# Minibinder substitutions against a Caenorhabditis RGS domain-containing protein

Target, an RGS domain-containing protein from Caenorhabditis: MVSFLCFCRSSAAVTPFEPLTAEAVREWAVNFDNLLNSKRGQKEFLSYLKKEHSECNFLFWQSVEKLKAESNQGTVKEMVHTIYHDFLAAEAVMQININATNQGIAREALGNPTPHAFDPVQQEIYGLMKRDSYGRYIRSDSYKELLASFEPEGTNSVTN

Starting binder: ESLAALFARGAPVTDRLPPRRRELFRAERRVYLGIGEPSDLRRYGVDPSRIRETVKYLIAEARR

A model of the two together, with the target as the first chain:
């Protein structure tokens, strides 16, 4: 049975803005999916990528996630066309680089817009980020400083 | 007039705008569709709560 527990969060009186914890931030470095399954993690990762000027891949990835969650077909069609034009067309302002097979798949999405039209393209981009920018983020000052902001100074400073 | 209608009639005329203004129009459409972040508009000095007003302004600027 395929588990979807990451999408089954309870609304048991939790506010929309849960406090970020050091444990949550440490989990981001365990694997890329932990970072991507965190709304705050995505925000922090995007902020880092913008400093590097490498955010186009992640913005595309996020756009496809939202497309996959959309149930209105008219909106799906508009999203597919907007994503293609902004990220995938030859003159896209946020053009991403993908292999020739996925360029063909992306072009075909315009003729058959579905929430899953870009899934293979998104998988390529996921892999690129996992191999490259994710590793740079977890080794960055941005990540280290965020994590350190939850540690009380002076209680463990001698042993660390 | 709905934001959907504004974006539809604005798309063909905003191609006449300078590149930064065209990118603002596109960024606003991504935010409206839910695929862009509202905070992305702050680099253009645009409050996300005022998208309708700013889209109307861009369309008027393109038609001058």
């Amino acid at each position: 049975m395929v588990s979807f527990l990451c999408f089954c969060r309870s609304s048991a009186a939790v506010t929309p803005f849960e406090p970020l914890t050091a444990e949550a931030v440490r989990e981001w470095a365990v694997n890329f999916d932990n970072l991507l399954n965190s709304k705050r993690g995505q925000k922090e990762f995007l902020s880092y990528l913008k400093k590097e000027h490498s955010e186009c891949n992640f913005l595309f990835w996020q756009s496809v996630e939202k497309l996959k969650a959309e149930s209105n077909q008219g909106t799906v069609k508009e999203m597919v066309h907007t994503i293609y034009h902004d990220f995938l067309a030859a003159e896209a302002v946020m053009q991403i680089n993908i292999n020739a097979t996925n360029q063909g798949i992306a072009r075909e999405a315009l003729g058959n817009p579905t929430p899953h039209a870009f899934d293979p393209v998104q998988q390529e981009i996921y892999g690129l980020m996992k191999r490259d920018s994710y590793g740079r983020y977890i080794r960055s000052d941005s990540y280290k400083e965020l994590l350190a902001s939850f540690e009380p100074e002076g209680t463990n400073s001698v042993t660390n | 007039e709905s934001l959907a209608a504004l974006f539809a009639r604005g798309a063909p005329v905003t191609d006449r705008l300078p590149p930064r203004r065209r990118e603002l129009f596109r960024a606003e459409r991504r935010v409206y569709l839910g695929i862009g972040e509202p905070s992305d508009l702050r680099r253009y000095g645009v409050d996300p709560s005022r998208i309708r007003e700013t889209v109307k302004y861009l369309i008027a600027e393109a038609r001058r």

All structures and outcomes here come from computational predictions, not from measurements of binding.

## p.Leu33Lys + p.Glu37Asp

Binder Leu33, in helix 2, rests against target Glu78 and Thr82, while Glu37, in the following loop, forms a salt bridge with target Lys66. Substituting both weakens the modelled interaction relative to the starting baseline. The variant has no reliable placement. Lysine puts charge on a packing surface and aspartate has less reach than glutamate, so either could be responsible.

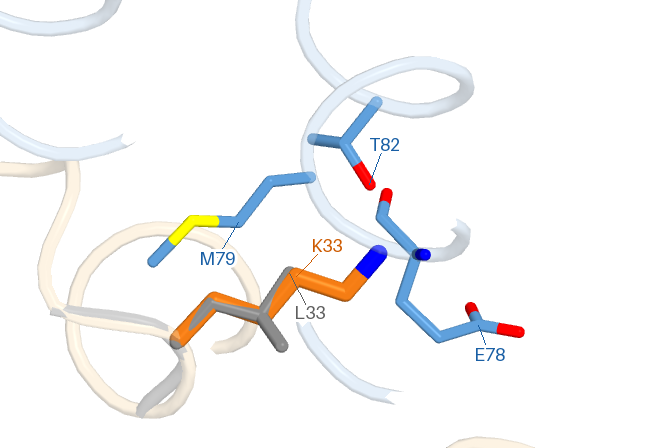
p.Leu33Lys overlaid on the baseline pose near target Glu78, Met79 and Thr82, with the old side chain gray, the new one orange and target residues blue. Each close-up shows one of several predicted models, with close polar atoms joined by dashes; the text counts only contacts that most of the models share.

## p.Arg30Ala

Binder Arg30, in helix 2, lies against target Asp86 and Met94 and pairs its charge with Asp86. With alanine here, the modelled interaction gets weaker and the pose becomes uncertain. A methyl group offers neither the charge nor the long packing surface, which probably explains the loss.

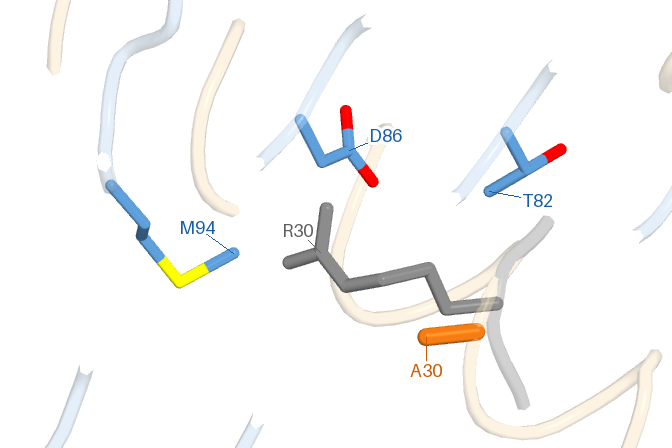
p.Arg30Ala with target Thr82, Asp86 and Met94.

## p.Asp40Asn

In helix 3, binder Asp40 only grazes target Lys50. The modelled interaction is weaker with asparagine, and no dependable pose emerges. Neutralizing the acid may remove a longer-range attraction to the lysine, although so faint a contact explains little.

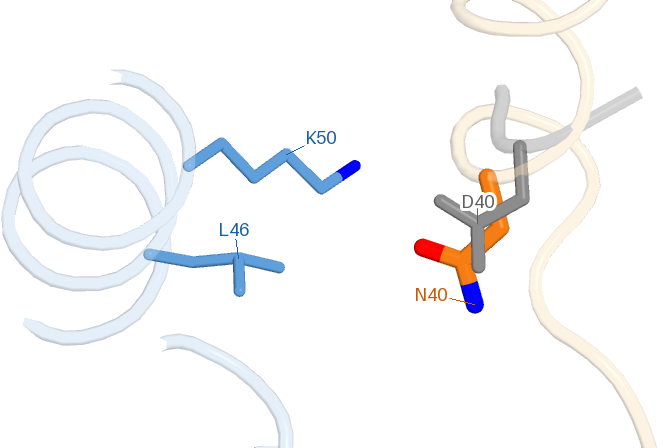
p.Asp40Asn overlaid on the baseline pose near target Leu46 and Lys50.

## p.Gly36Lys

Binder Gly36 sits in the loop after helix 2 and has no lasting target contact. Lysine weakens the modelled interaction, leaving the binder's position unresolved. Glycine can adopt backbone angles that other residues resist, and the loop may depend on that freedom.

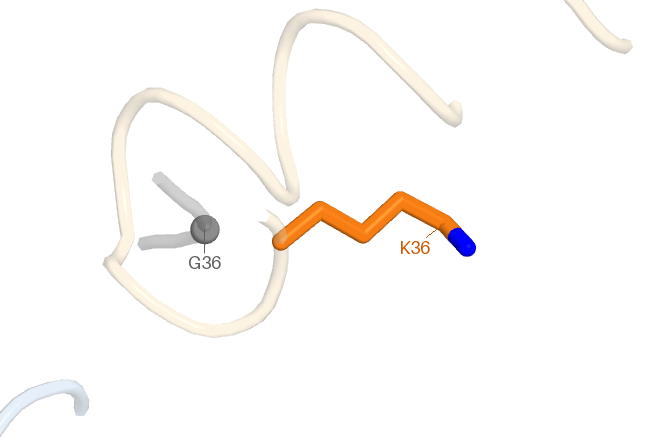
p.Gly36Lys, with no target residue near enough to show.

## p.Arg30Glu + p.Gly34Ser

This variant reverses the charge of binder Arg30, the partner of target Asp86, and adds a side chain at loop residue Gly34, whose backbone hydrogen-bonds to target Lys66. The result is a weaker modelled interaction without a trustworthy pose. Glutamate could repel Asp86 and serine could distort the loop, but their effects cannot be separated.

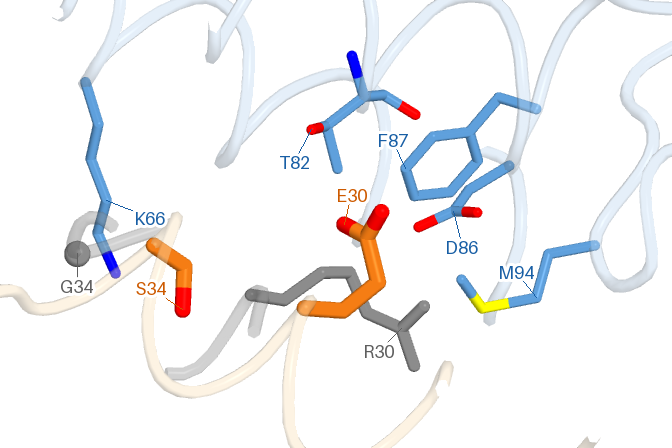
p.Arg30Glu + p.Gly34Ser overlaid on the baseline pose near target Lys66, Asp86 and Met94.

## p.Arg30Gln + p.Ile35Val

Binder Arg30 bridges to target Asp86, and loop residue Ile35 nestles among target Ser63, Met79, Thr82 and Ile83. Together, the substitutions make the modelled interaction weaker. No clear arrangement is predicted. Glutamine cannot form a salt bridge, and the smaller valine may underfill the largely hydrophobic patch.

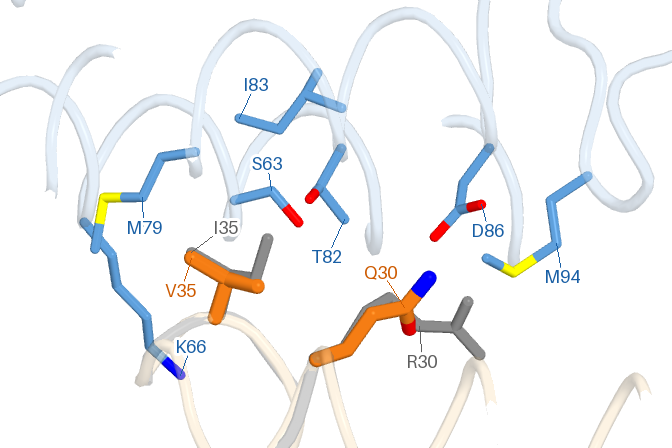
p.Arg30Gln + p.Ile35Val overlaid on the baseline pose near target Met79, Ile83, Asp86 and Met94.

## p.Ala8Arg + p.Arg26Tyr

Binder Ala8, in helix 1, makes no consistent target contact, while Arg26, in helix 2, forms a salt bridge with target Asp86. The modelled interaction gets stronger, and this variant becomes the baseline.

Arg8 now pairs with target Glu78, and Tyr26 lies against target His85 and Val93. The backbone of binder Ile35 also gains a hydrogen bond to target Lys66. A new charge pair and a broad aromatic surface plausibly outweigh the lost bridge, though neither substitution can be credited alone.

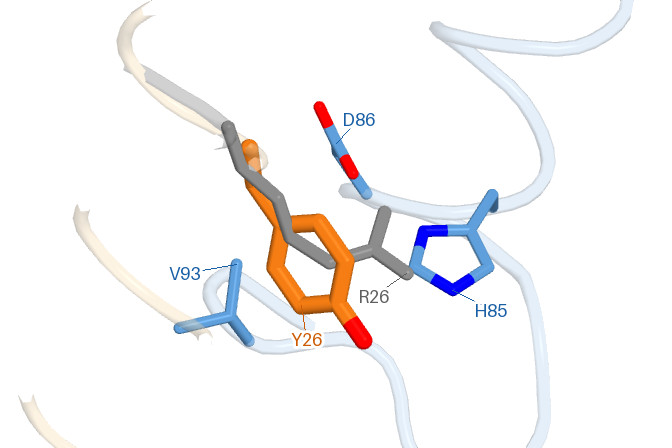
p.Arg26Tyr with target His85, Asp86 and Val93.

## p.Arg30Ala

In the new baseline, binder Arg30 still contacts target Asp86 and Met94. Alanine makes the modelled interaction much weaker, with no settled pose. The added contacts apparently cannot compensate, perhaps because Arg26 is no longer there to pair with Asp86.

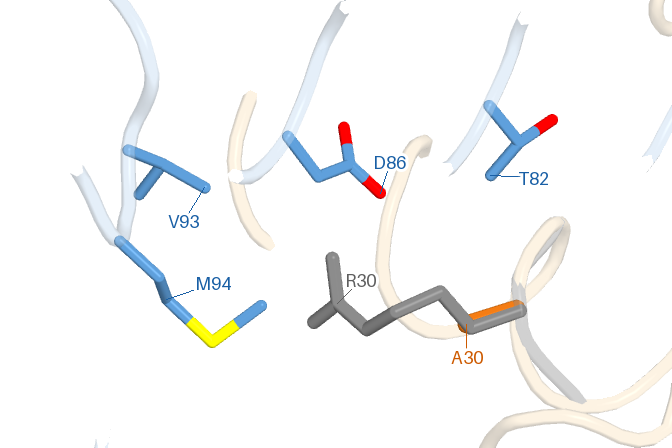
p.Arg30Ala overlaid on the baseline pose near target Asp86, Val93 and Met94.

## p.Glu23Arg + p.Ile35Leu

Binder Glu23, in helix 2, only brushes target Val93. Binder Ile35 contacts target Ser63, Met79 and Ile83, and its backbone bonds to Lys66. This pair strengthens the modelled interaction, and both substitutions enter the baseline.

The binder shifts position. Arg23 still scarcely reaches Val93, while Leu35 fits against target Ser63, Lys66, Met79, Thr82 and Ile83, without the backbone bond. Leucine branches farther from the backbone and may suit this patch better, but the charge reversal could also contribute.

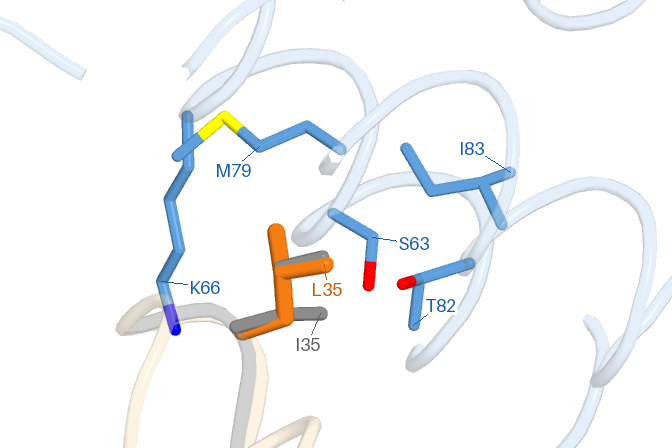
p.Ile35Leu with target Ser63, Lys66, Met79, Thr82 and Ile83.

## p.Tyr26Arg + p.Leu35Phe

Binder Tyr26 covers target His85 and Val93, and Leu35 occupies the patch around target Met79 and Ile83. After these substitutions, the modelled interaction weakens sharply and the placement is unreliable. Restoring arginine gives up the aromatic packing, while phenylalanine may be too bulky for the patch. Either or both could matter.

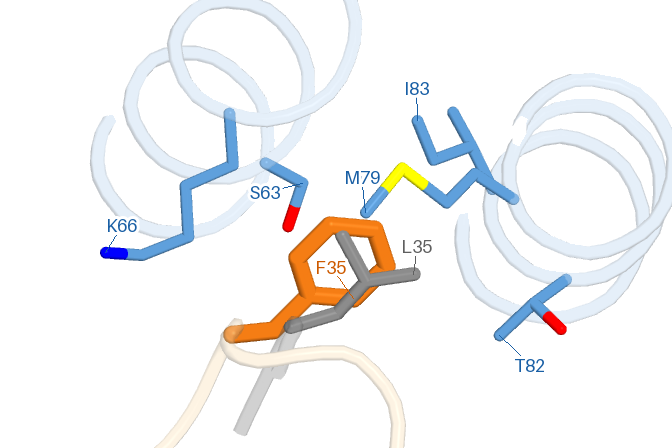
p.Leu35Phe with target Ser63, Lys66, Met79, Thr82 and Ile83.

## p.Arg23Leu

Binder Arg23 makes only glancing contact with target Val93. Leucine gives a stronger modelled interaction and is carried into the baseline. It sits snugly against Val93, suggesting that this nonpolar spot prefers a hydrophobic partner to the charged glutamate or arginine.

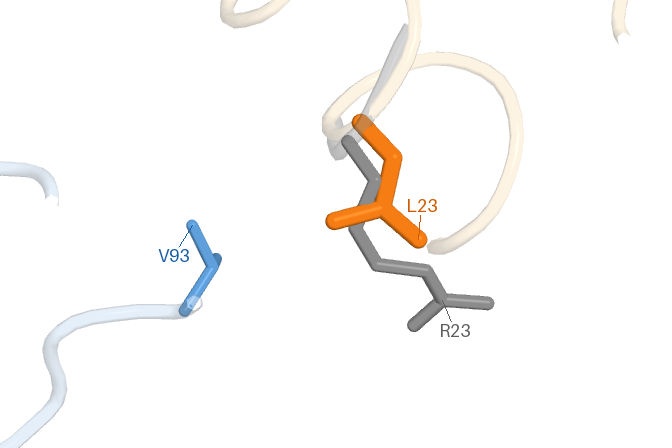
p.Arg23Leu with target Val93.

## p.Gly36Ile

Binder Gly36 makes no steady contact of its own, but lies between the interface residues Leu35 and Glu37. With isoleucine, the modelled interaction is far weaker and no convincing pose remains. As with lysine, adding a side chain may disfavor the turn that positions those neighbors.

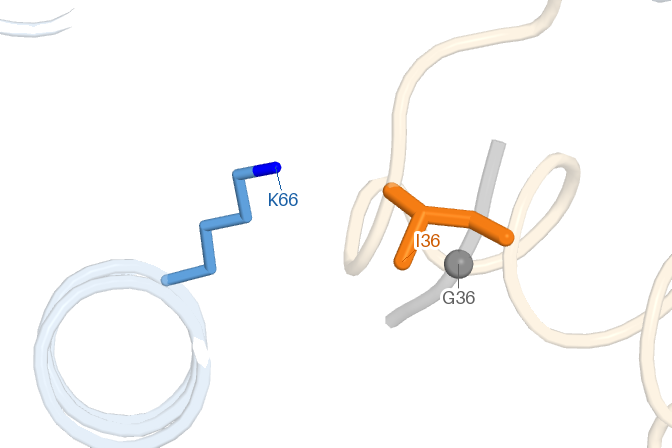
p.Gly36Ile with target Lys66.

## p.Gly36Ile + p.Val46Ile

Neither binder Gly36 nor Val46, in a later loop, holds a lasting target contact. Placing isoleucine at both greatly weakens the modelled interaction and leaves the pose in doubt. Because p.Gly36Ile alone causes a large loss, this says little about position 46.

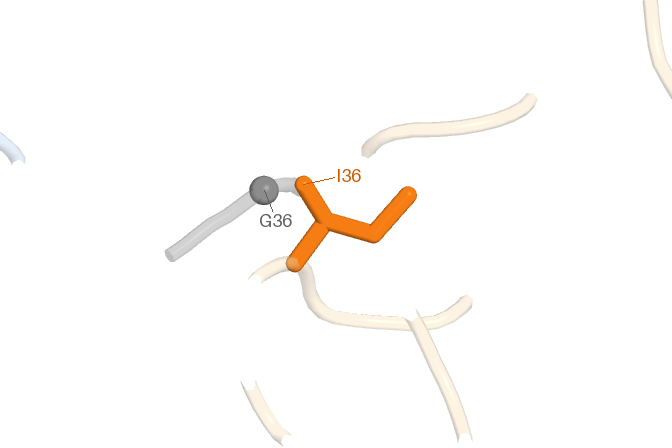
p.Gly36Ile overlaid on the baseline pose, with no target residue near enough to show.

## p.Arg30Ala

With Leu23 and Leu35 in place, binder Arg30 retains its contacts with target Asp86 and Met94. The modelled interaction becomes much weaker with alanine, and the binder lacks a dependable placement. Better packing elsewhere does not seem to replace this anchor.

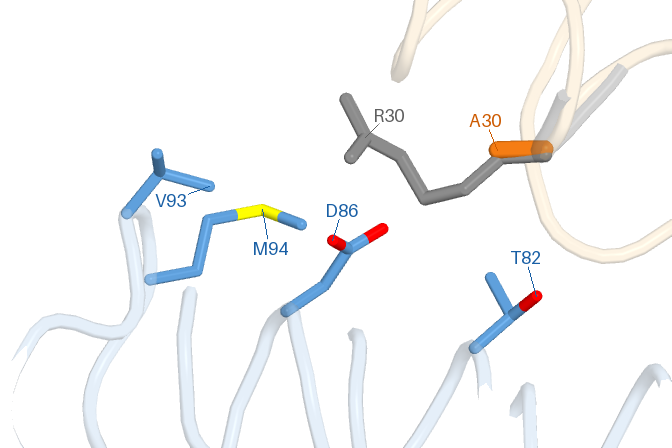
p.Arg30Ala overlaid on the baseline pose near target Thr82, Asp86 and Met94.

## p.Asp15Pro

Binder Asp15 belongs to helix 1 and has no persistent target contact. Proline makes the modelled interaction far weaker.

Pro15 does not engage the target either, but the pose moves. Binder Arg29 loses its hydrogen bond to target His85 and its salt bridge with target Asp86, and binder Glu37 loses its bridge to target Lys66. Proline lacks the amide hydrogen used in helical bonding, so it may disturb the scaffold that aligns these residues.

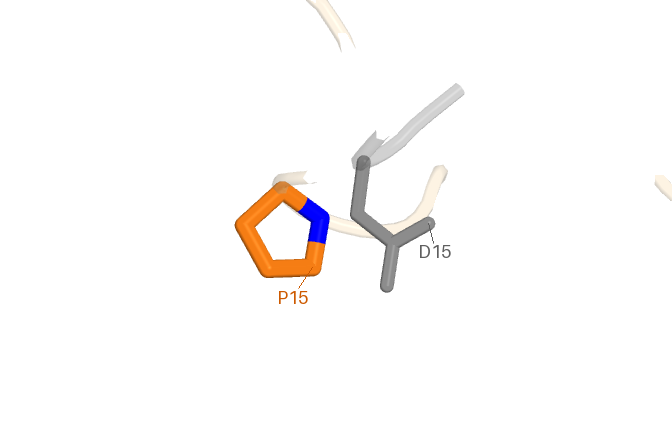
p.Asp15Pro with the baseline binder overlaid on the new pose and no target residue near enough to show.

## p.Tyr32Phe

Binder Tyr32, in helix 2, has no regular contact with the target. The modelled interaction is essentially unchanged with phenylalanine, and the baseline keeps tyrosine. Phe32 gains no contact, so the hydroxyl group appears dispensable.

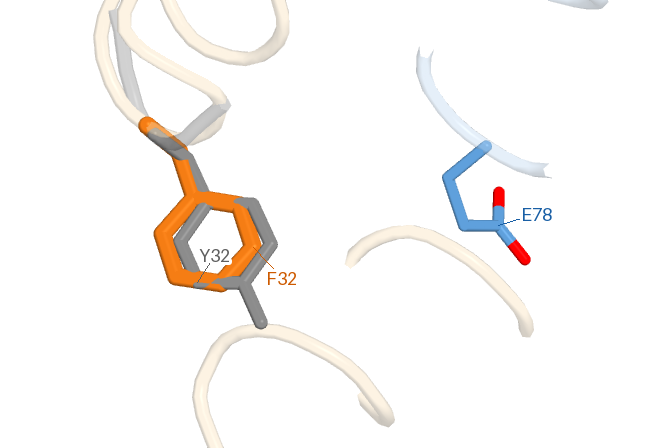
p.Tyr32Phe with target Glu78.

## p.Arg30Ala + p.Gly36Ile

Binder Arg30 engages target Asp86 and Met94, whereas Gly36 has no steady partner. Combining the substitutions yields a much weaker modelled interaction and no credible pose. Each also causes a large loss alone, probably through the missing anchor and a strained loop, respectively.

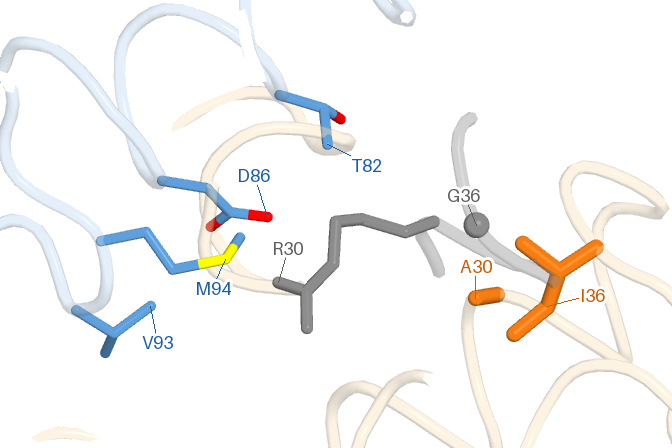
p.Arg30Ala + p.Gly36Ile overlaid on the baseline pose near target Asp86, Val93 and Met94.

## p.Val13Asp + p.Gly36Ile

Binder Val13, in helix 1, and loop residue Gly36 both lack sustained target contacts. The modelled interaction weakens greatly in this variant, whose placement is uncertain. Aspartate is a poor helix former, but p.Gly36Ile is enough to account for the loss, so the effect at position 13 is unknown.

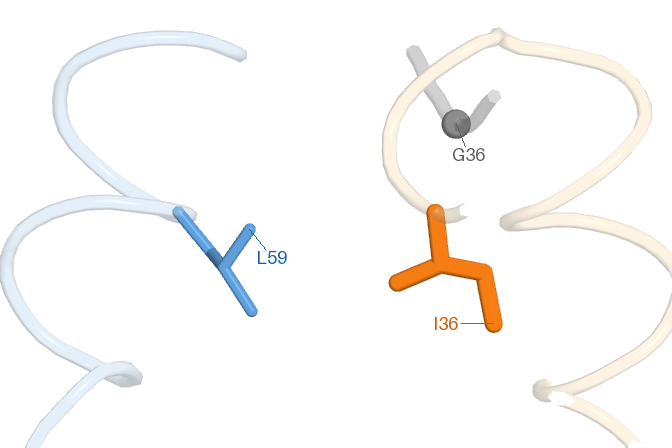
p.Gly36Ile with target Leu59.

## p.Leu23Thr

Binder Leu23 rests against target Val93. Threonine weakens the modelled interaction, so leucine stays. Thr23 keeps no stable target contact, probably because it is too short and polar to cover the valine.

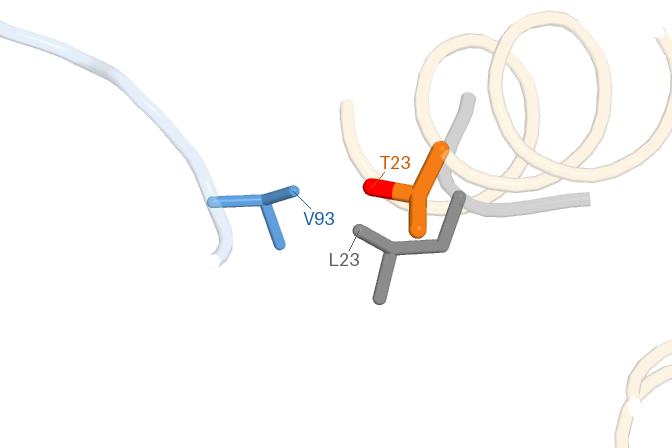
p.Leu23Thr with target Val93.

## The resulting design

The best design carries p.Ala8Arg + p.Glu23Leu + p.Arg26Tyr + p.Ile35Leu. Its modelled interaction is far stronger than that of the starting binder, and its interface is predicted with confidence.

Final binder: ESLAALFRRGAPVTDRLPPRRRLLFYAERRVYLGLGEPSDLRRYGVDPSRIRETVKYLIAEARR

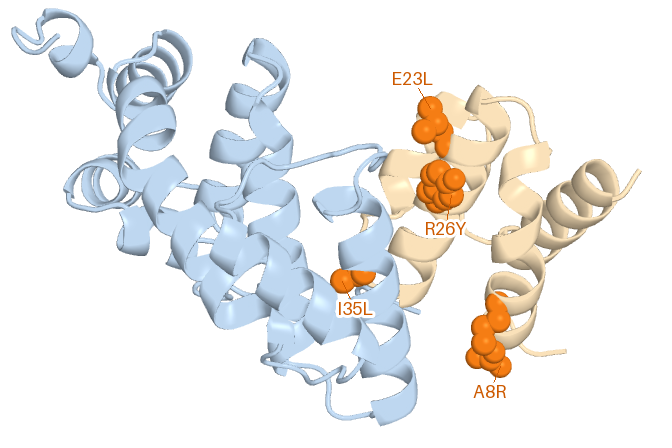
The whole final complex, with the target pale blue, the binder pale orange and side chains that differ from the start as orange spheres.

## What this target wants from a binder

The predictions favor hydrophobic packing supported by complementary charges. Binder position 23 suits leucine against target Val93, beside an aromatic Tyr26 on target His85 and Val93. Binder Leu33 covers target Glu78, Met79 and Thr82, and a medium-sized aliphatic Leu35 fills the patch formed by target Ser63, Met79, Thr82 and Ile83. The evidence for positions 26, 33 and 35 comes only from paired substitutions.

Among the charges, binder Arg30 has the clearest support, bridging to target Asp86 while packing against Met94. The final model also pairs binder Arg29 with target His85 and Asp86, and binder Arg8 with target Glu78. Target Lys66 meets both binder Glu37 and the backbone of Gly34. Binder Arg43 remains near the like-charged target Lys50, a possible repulsion that is untested.

The predictions argue against removing Arg30, neutralizing Asp40, or placing a charged or small polar residue at binder position 23. They also favor keeping Gly36 and avoiding proline at position 15, since residues with no steady target contact may still hold the interface in shape.